The binder in this story covers a patch of [ribosomal protein bS18]-alanine N-acetyltransferase from an unclassified Candidatus Epulonipiscium. The patch takes in a short helix, its flanking loops and the exposed face of a few strands, where aromatic and aliphatic side chains lie beside acidic ones.

The target sequence, which may be one domain of the protein, is: MNIRRAIVLDADDIYQVETKSFSASWSYNSIKADLVNPIAYYWVATIGSTLVGYAGFWKVLDEAEVTNVAVLPNFRNKRIGQTLVNTMLSYCKTADVNYISLEVRESNKIARNIYERLGFAVQNIRKNYYTDPKENALIMFKNFI

The starting binder, with 73 residues, is: MRARVVYEGEELDSIEIPPDSGRAERLLRFLVLRLAYLIDIDAKLSDIKVDRDEENNMLLVTVKDKEFYVFLD

This is the structural model for those sequences.
């Protein structure tokens, strides 16, 4: 498994991961635009020549928010998502980020456990934030102080 | 979908955003914060409030006392 910064040429493969991971996915054009967005920072995970996952965040000054963490269904339970998040967190430490936040489905116990082990803590609940199905979001923060 | 960000009658930015309203609002908070910084408005994410005007397909993004109008295509 290899982790590297995303490039705009990854857009097709990132879109495939996105659509296989979420019912309410970003459009191809939205993904392509965010890959060149100056506030956005993206990484991809590859196994051989296959892009199997991606993750990223937005940052303005010292504040950041995870945009997405997604792994192809057939490649889950191989620590790919955790490795992508660790890579983002390591970057944040060098970029003077004070904190990074994320949203996660309340029912997603696997992701919540991973984020808690990585130093995220629940700070808020946003009722009915998700659709298809309707569900609360937990808002989790990690501080880098 | 395209979002055109207007401040004091001038378009500051136009960007492709996801059609999903939740992700769109998240991105727009960060976009407007960056734009506020570029025009010397000192602000944090906690200073940003988003109000929807579904009739006009528009968002009002308020940074403290400054109003940014976001028109959706």
């Amino acid at each position: 498994m290899n982790i590297r910064r995303a490039i705009v040429l990854d857009a097709d493969d990132i879109y495939q991961v996105e659509t296989k991971s979420f019912s309410a996915s970003w459009s191809y054009n939205s993904i392509k635009a965010d890959l060149v967005n100056p506030i956005a920072y993206y990484w991809v995970a590859t196994i051989g020549s296959t892009l199997v996952g991606y993750a990223g965040f937005w940052k303005v000054l010292d504040e950041a928010e995870v945009t997405n963490v997604a792994v192809l269904p057939n490649f889950r339970n191989k620590r790919i998502g955790q490795t992508l998040v660790n890579t983002m967190l390591s970057y944040c430490k060098t970029a003077d980020v004070n904190y990074i936040s994320l949203e996660v489905r309340e029912s997603n116990k696997i992701a919540r456990n991973i984020y808690e082990r990585l130093g995220f803590a629940v700070q808020n609940i946003r009722k009915n934030y998700y659709t298809d199905p309707k569900e609360n979001a937990l808002i989790m923060f990690k501080n880098f102080i | 979908m395209r979002a055109r960000v207007v401040y004091e009658g001038e378009e500051l930015d136009s960007i492709e955003i996801p059609p999903d309203s939740g992700r769109a609002e998240r991105l727009l908070r960060f976009l407007v914060l960056r734009l506020a910084y570029l025009i010397d408005i000192d602000a944090k994410l906690s200073d940003i409030k988003v109000d929807r005007d579904e009739e006009n397909n528009m968002l009002l993004v308020t940074v403290k006392d400054k109003e940014f109008y976001v028109f959706l295509d």

Every structure and change in binding here comes from computation, not experiment. The binder meets the target mainly through its first helix, helped by a strand and nearby loops. Each design is built on the best one so far, the baseline, and compared with it.

We begin with R23H and F30R in that helix. The binder's Arg23 forms a salt bridge with the target's Glu18 and rests on its Trp26, while Phe30 lies against target Trp58, Lys59, Val60, Ala64 and Glu65. Bearing these substitutions, the binder is predicted to bind much less strongly, and no reliable pose emerges. Putting a charge where a ring was packed is plausibly costly, though either replacement could be responsible.

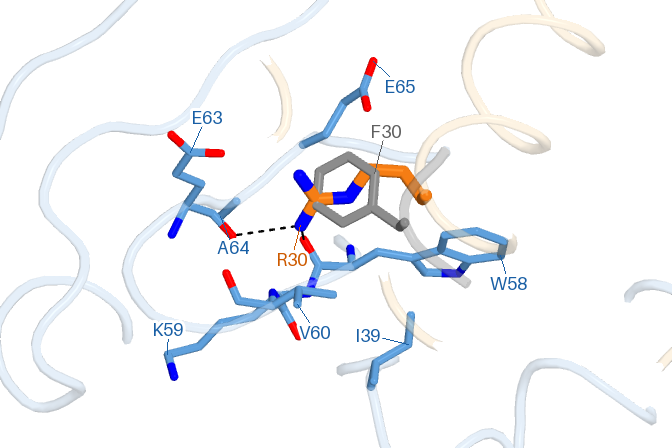
F30R near target Trp58, Val60 and Glu65, with the old side chain gray, the new one orange and the target's residues blue. Dashes in these pictures mark polar contacts in a single prediction; the text follows the consensus of the predictions, so the two can differ.

The next design combines I15T, I17D and K44A. The binder's Ile15 and Ile17, on a strand, graze target Asn37 and Ser30 respectively, and its loop residue Lys44 brushes Asp62 and Glu63. The trio is predicted to disfavor binding heavily, with no dependable placement on the target. Such light contacts hardly explain this; the isoleucines may support the binder's own fold.

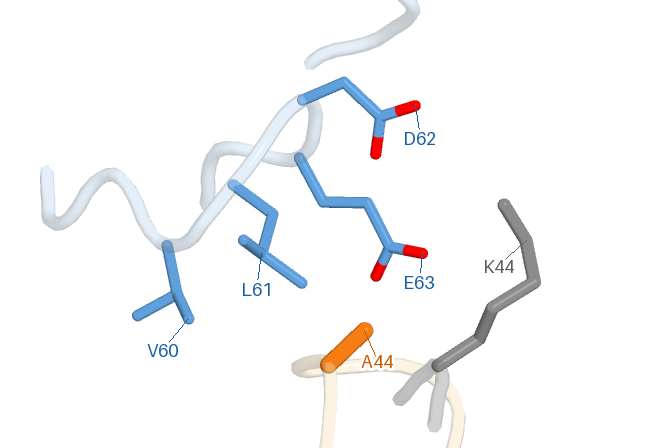
K44A beside target Asp62 and Glu63.

I17F, R29K and F30L change the strand residue near target Ser30, a helix arginine with no steady partner, and the ring on target Trp58 and Val60. The sequence containing them is predicted to bind more loosely, and its pose is uncertain. Leucine may cover the target's strands less well than a ring, but its effect is not isolated.

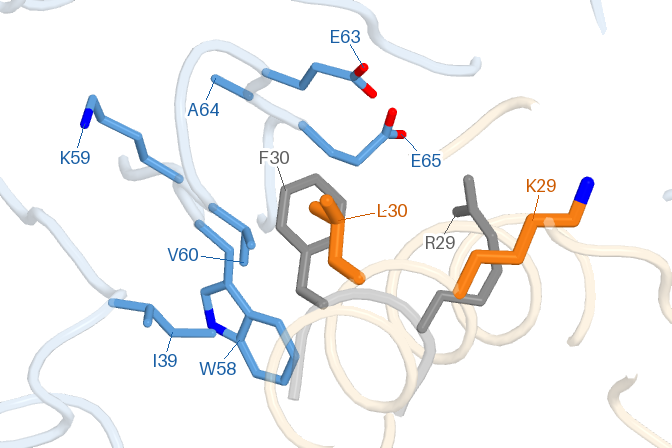
F30L and R29K, with target Trp58, Val60 and Glu65.

Another design pairs I17E, again near target Ser30, with L45V. The binder's Leu45 sits in a loop, leaning on target Glu63 and hydrogen bonding to it through the backbone. With these substitutions, the binder is expected to bind far less strongly, and the model cannot place it reliably. Both acidic replacements at 17 have now appeared in much weaker predicted binders, hinting that charge is unwelcome there, though neither came alone.

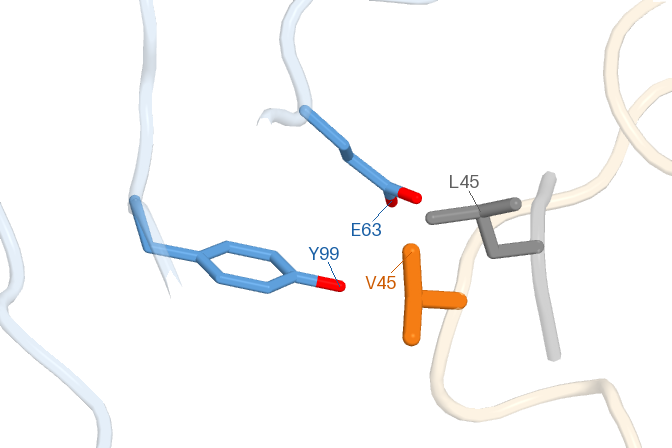
L45V near target Glu63 and Tyr99.

L27F, F30W and R34Y run along the helix. The binder's Leu27 touches target Trp58, Phe30 lies across the strands around Val60, and Arg34 rests on Pro38, Ile39 and Val60. Within the binding region, these replacements are predicted to favor binding, and all enter the baseline. Phe27 keeps Trp58 and reaches Asn37. Trp30 retains the old ring's partners, adds Glu63 and hydrogen bonds to Glu65. Tyr34 keeps Pro38 and Ile39 but leaves Val60, and the binder's Leu45 stops leaning on Glu63. Broad rings probably suit this partly hydrophobic surface, with tryptophan also offering a donor to an acidic neighbor, but the credit belongs to the group.

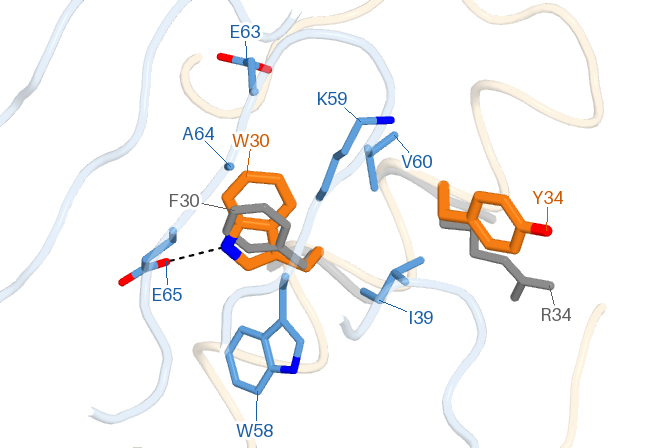
F30W and R34Y, with target Ile39, Trp58, Val60 and Glu65.

L60I alters a binder strand residue that has no lasting contact with the target. The sequence containing it is predicted to bind about as tightly as the baseline, which stays in place. Isoleucine makes no steady contact either, as might be expected of a mild swap away from the interface.

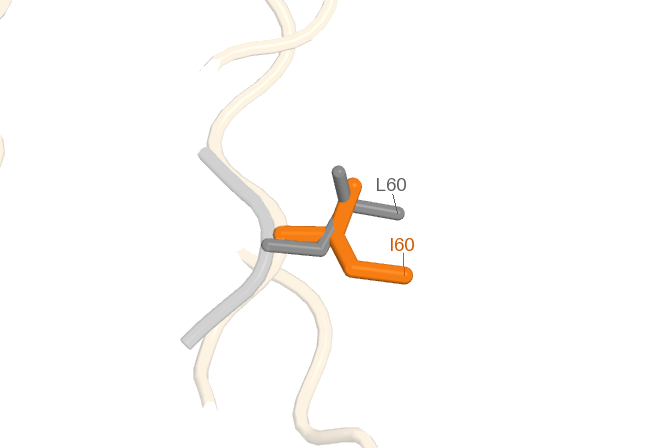
L60I, with no target residue close enough to draw.

L45Q replaces the binder's loop leucine, whose backbone bonds to target Glu63. Bearing this substitution, the binder has essentially unchanged predicted affinity, and the baseline stands. Gln45 keeps the bond and also leans on Glu63, suggesting that side-chain packing adds little here.

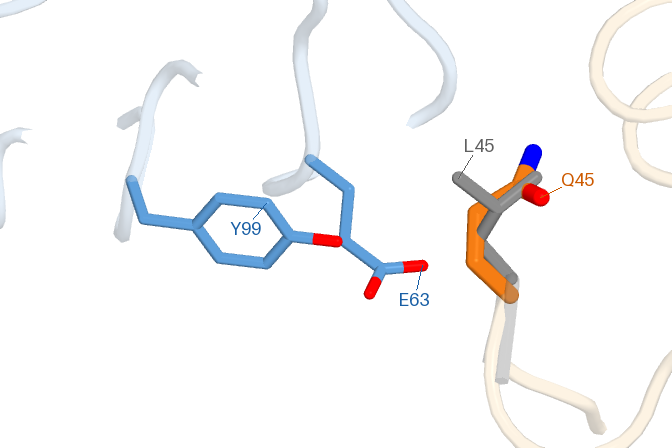
L45Q near target Glu63 and Tyr99.

Back on the helix come F27E, L33Y and Y34K. The binder's Phe27 touches target Asn37 and Trp58, Leu33 touches Val60, and Tyr34 covers Pro38 and Ile39. Together the replacements are predicted to disfavor binding strongly, leaving no trustworthy pose. Trading rings for charges likely sacrifices hydrophobic packing, and tyrosine might crowd Val60.

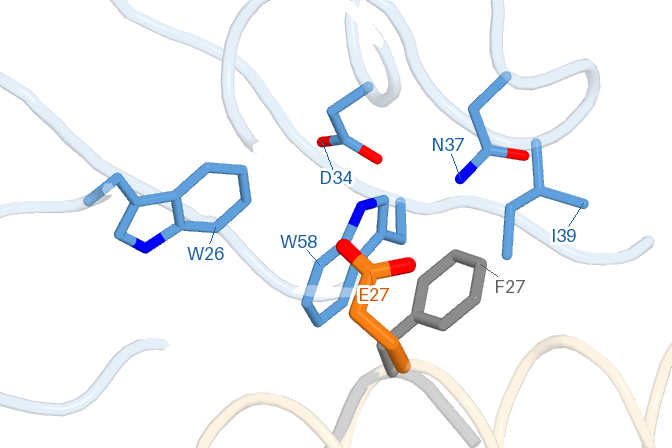
F27E, laid onto the earlier design's pose, near target Trp26, Asp34, Asn37 and Trp58.

R26V, L33M and Y34I revisit the binder's contacts with target Val60, Pro38 and Ile39, and also replace Arg26, which lies on target Trp58 and forms salt bridges with Glu65 and Glu103. This sequence is predicted to bind much more loosely, with no convincing pose. Valine has neither the reach nor the charge to pair with those glutamates, making it a likely contributor.

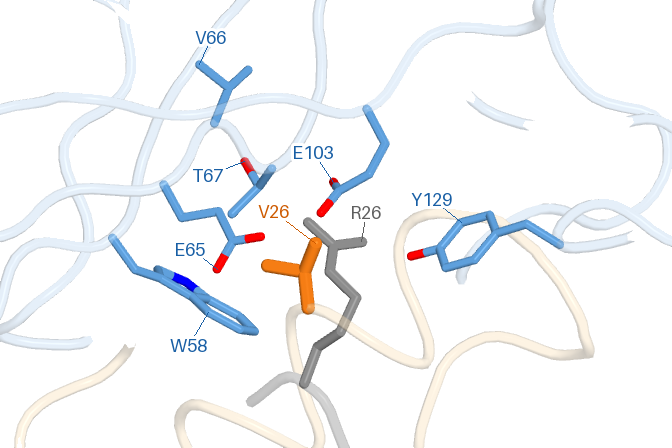
R26V with target Trp58, Glu65 and Glu103.

The next design carries R29K and L31A. The binder's Arg29 has no steady partner, and Leu31 only skims target Ile39. Bearing both substitutions, the binder is predicted to bind with similar strength, so neither is kept. Lys29 finds no partner, Ala31 still skims Ile39, and the binder's Arg26 loses its packing against Trp58. Neither original side chain seems to contribute much.

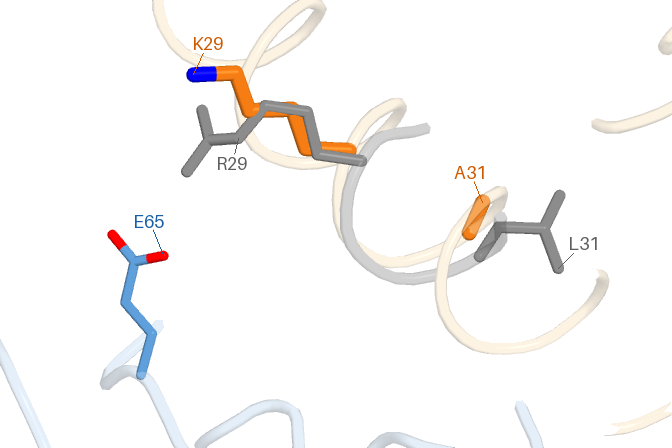
L31A and R29K, with target Glu65.

R23T and W30V replace the binder's arginine at target Glu18 and Trp26, and its tryptophan spanning Trp58 to Glu65. The pair is predicted to disfavor binding sharply, and the pose becomes unreliable. Valine would cover far less surface and cannot make the ring's bond to Glu65, though the change at 23 may share the blame.

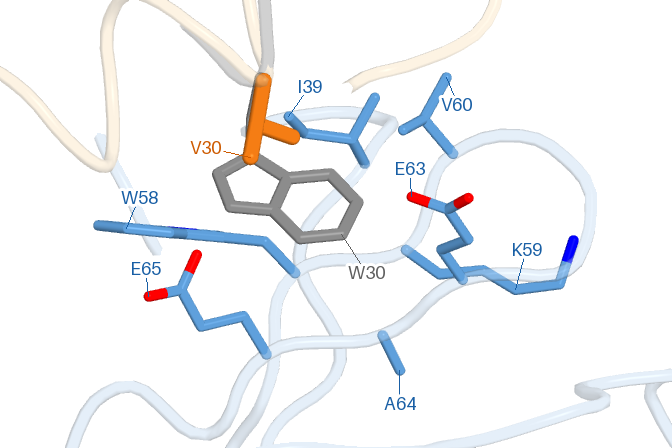
W30V with target Trp58, Val60 and Glu65.

L31N returns to the binder leucine that skims target Ile39. The sequence containing it is predicted to bind more tightly and becomes the baseline. Asn31 hydrogen bonds to target Asn37. Since this replacement comes alone and the alanine design was neutral, the gain probably reflects the new bond more than the removal of leucine.

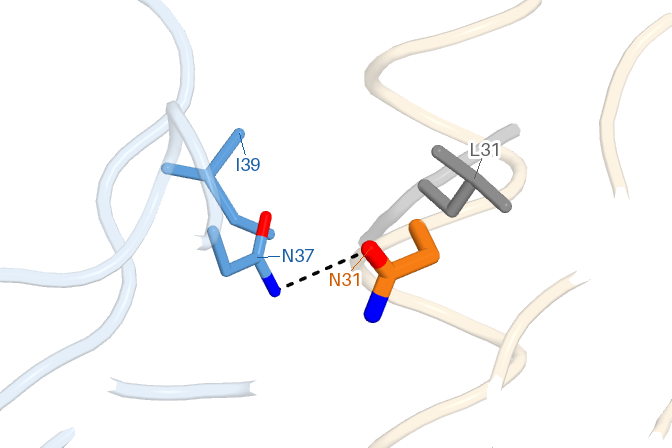
L31N beside target Asn37 and Ile39.

K44R changes the binder's loop lysine, which now forms a salt bridge with target Asp62 and rests on Glu63. With this substitution, the binder is expected to bind about as strongly, and lysine stays. Arg44 pairs with both acids, but an extra bridge may be worth little where water can compete.

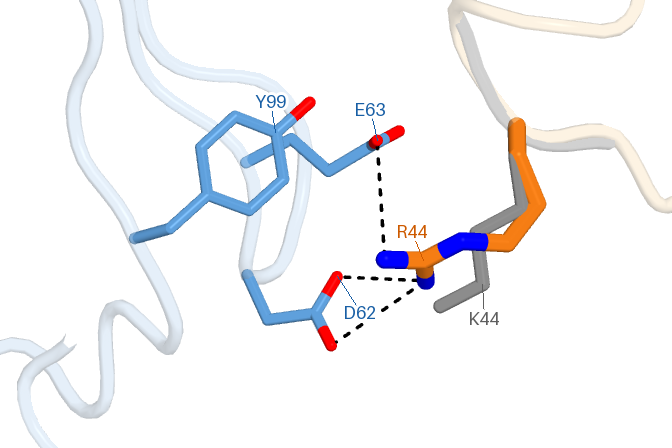
K44R with target Asp62 and Glu63.

L45A trims the neighboring binder residue, whose backbone bonds to target Glu63. It has a roughly neutral predicted influence on binding and is not carried forward. Ala45 preserves the bond, again suggesting that the backbone does the work. Elsewhere, the binder's Trp30 loses contact with target Lys59, and its Arg29 nears the like-charged target Arg126.

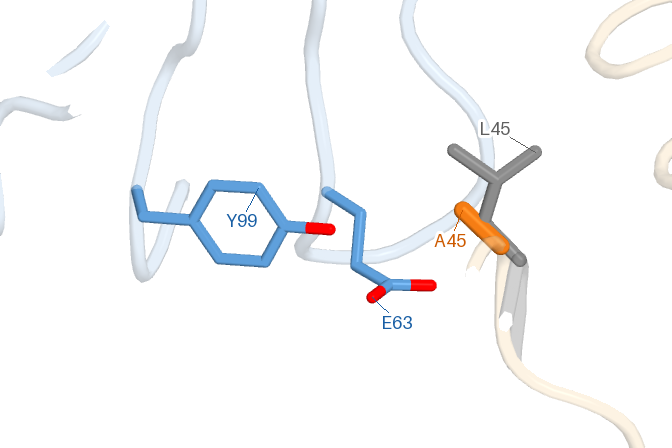
L45A near target Glu63 and Tyr99.

P18A and L45I change the binder's loop proline on target Trp26 and its leucine bonded to Glu63. The sequence containing them is predicted to bind with much the same tightness, leaving the baseline as it is. Ala18 still touches Trp26, and Ile45 keeps the bond while leaning on Glu63. The binder's Phe27 gains contact with Trp26, while its Ile17 loses a backbone bond to Ser30, shifts that may offset each other.

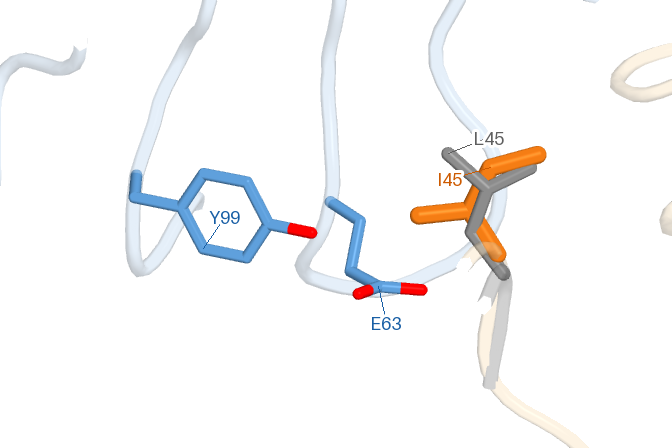
L45I near target Glu63 and Tyr99.

R23E and I48V replace the binder arginine that pairs with target Glu18 and rests on Trp26, along with a strand isoleucine lacking steady target contact. Bearing these substitutions, the binder is predicted to bind much more strongly, and both join the baseline. Glu23 gives up the salt bridge but hydrogen bonds to Trp26 while still resting on it; Val48 has no steady partner. The binder's Pro19 now touches target Trp26 and Ser27, and its Asp20 bonds to Ser25, backbone to backbone. Meanwhile, Ile17 loses its bond to Ser30, and Arg26 stops packing against Glu103 but keeps that salt bridge. A better-seated binder loop may explain the gain, although an indirect contribution from Val48 cannot be excluded.

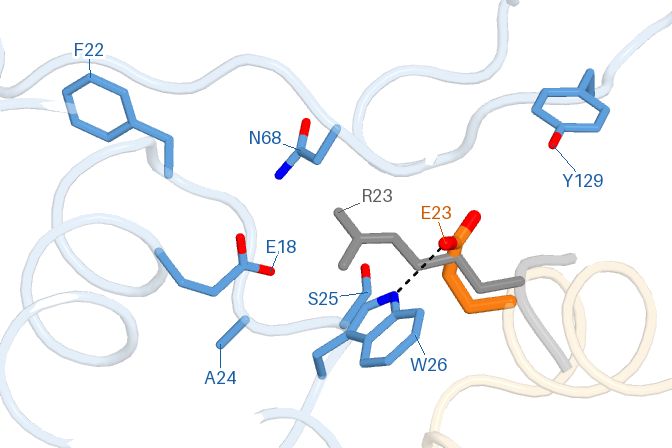
R23E with target Glu18, Ser25 and Trp26.

This is the best design overall, with a confidently modelled interface and far stronger predicted binding than the start. It carries R23E, L27F, F30W, L31N, R34Y and I48V.

Its sequence is: MRARVVYEGEELDSIEIPPDSGEAERFLRWNVLYLAYLIDIDAKLSDVKVDRDEENNMLLVTVKDKEFYVFLD

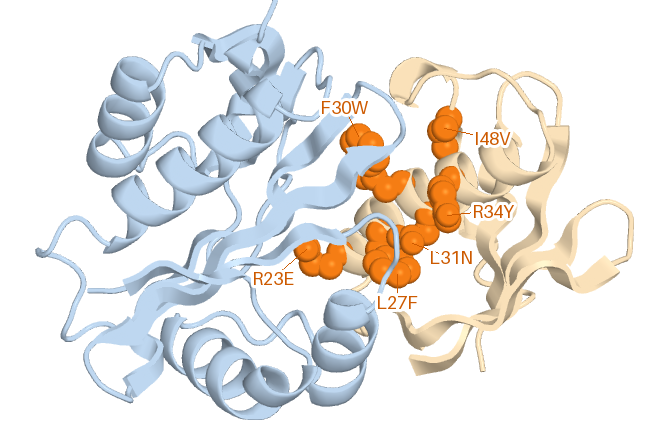
The whole final complex, with the target pale blue, the binder pale orange and side chains that differ from the start as orange spheres.

For this target, the predictions favor a helix with an aromatic face: phenylalanine at binder position 27 against target Trp26 and Trp58, tryptophan at 30 across Trp58 to Glu65, and tyrosine at 34 over Pro38 and Ile39. Leu33 and Tyr37 extend that face to target Val60 and Leu61. Around it, they favor well-placed polar groups: arginine at 26 for target Glu65 and Glu103, asparagine at 31 for Asn37, and glutamate at 23 for Trp26, with the preceding loop lying along Ser25 to Ser27.

Either lysine or arginine serves at binder position 44, and 45 accepts varied side chains while its backbone bonds to target Glu63. The changes to avoid appear to be shrinking or charging position 30, trading the rings at 27 and 34 for charges, removing Arg26 and putting an acid at 17, though each was tested only alongside other replacements.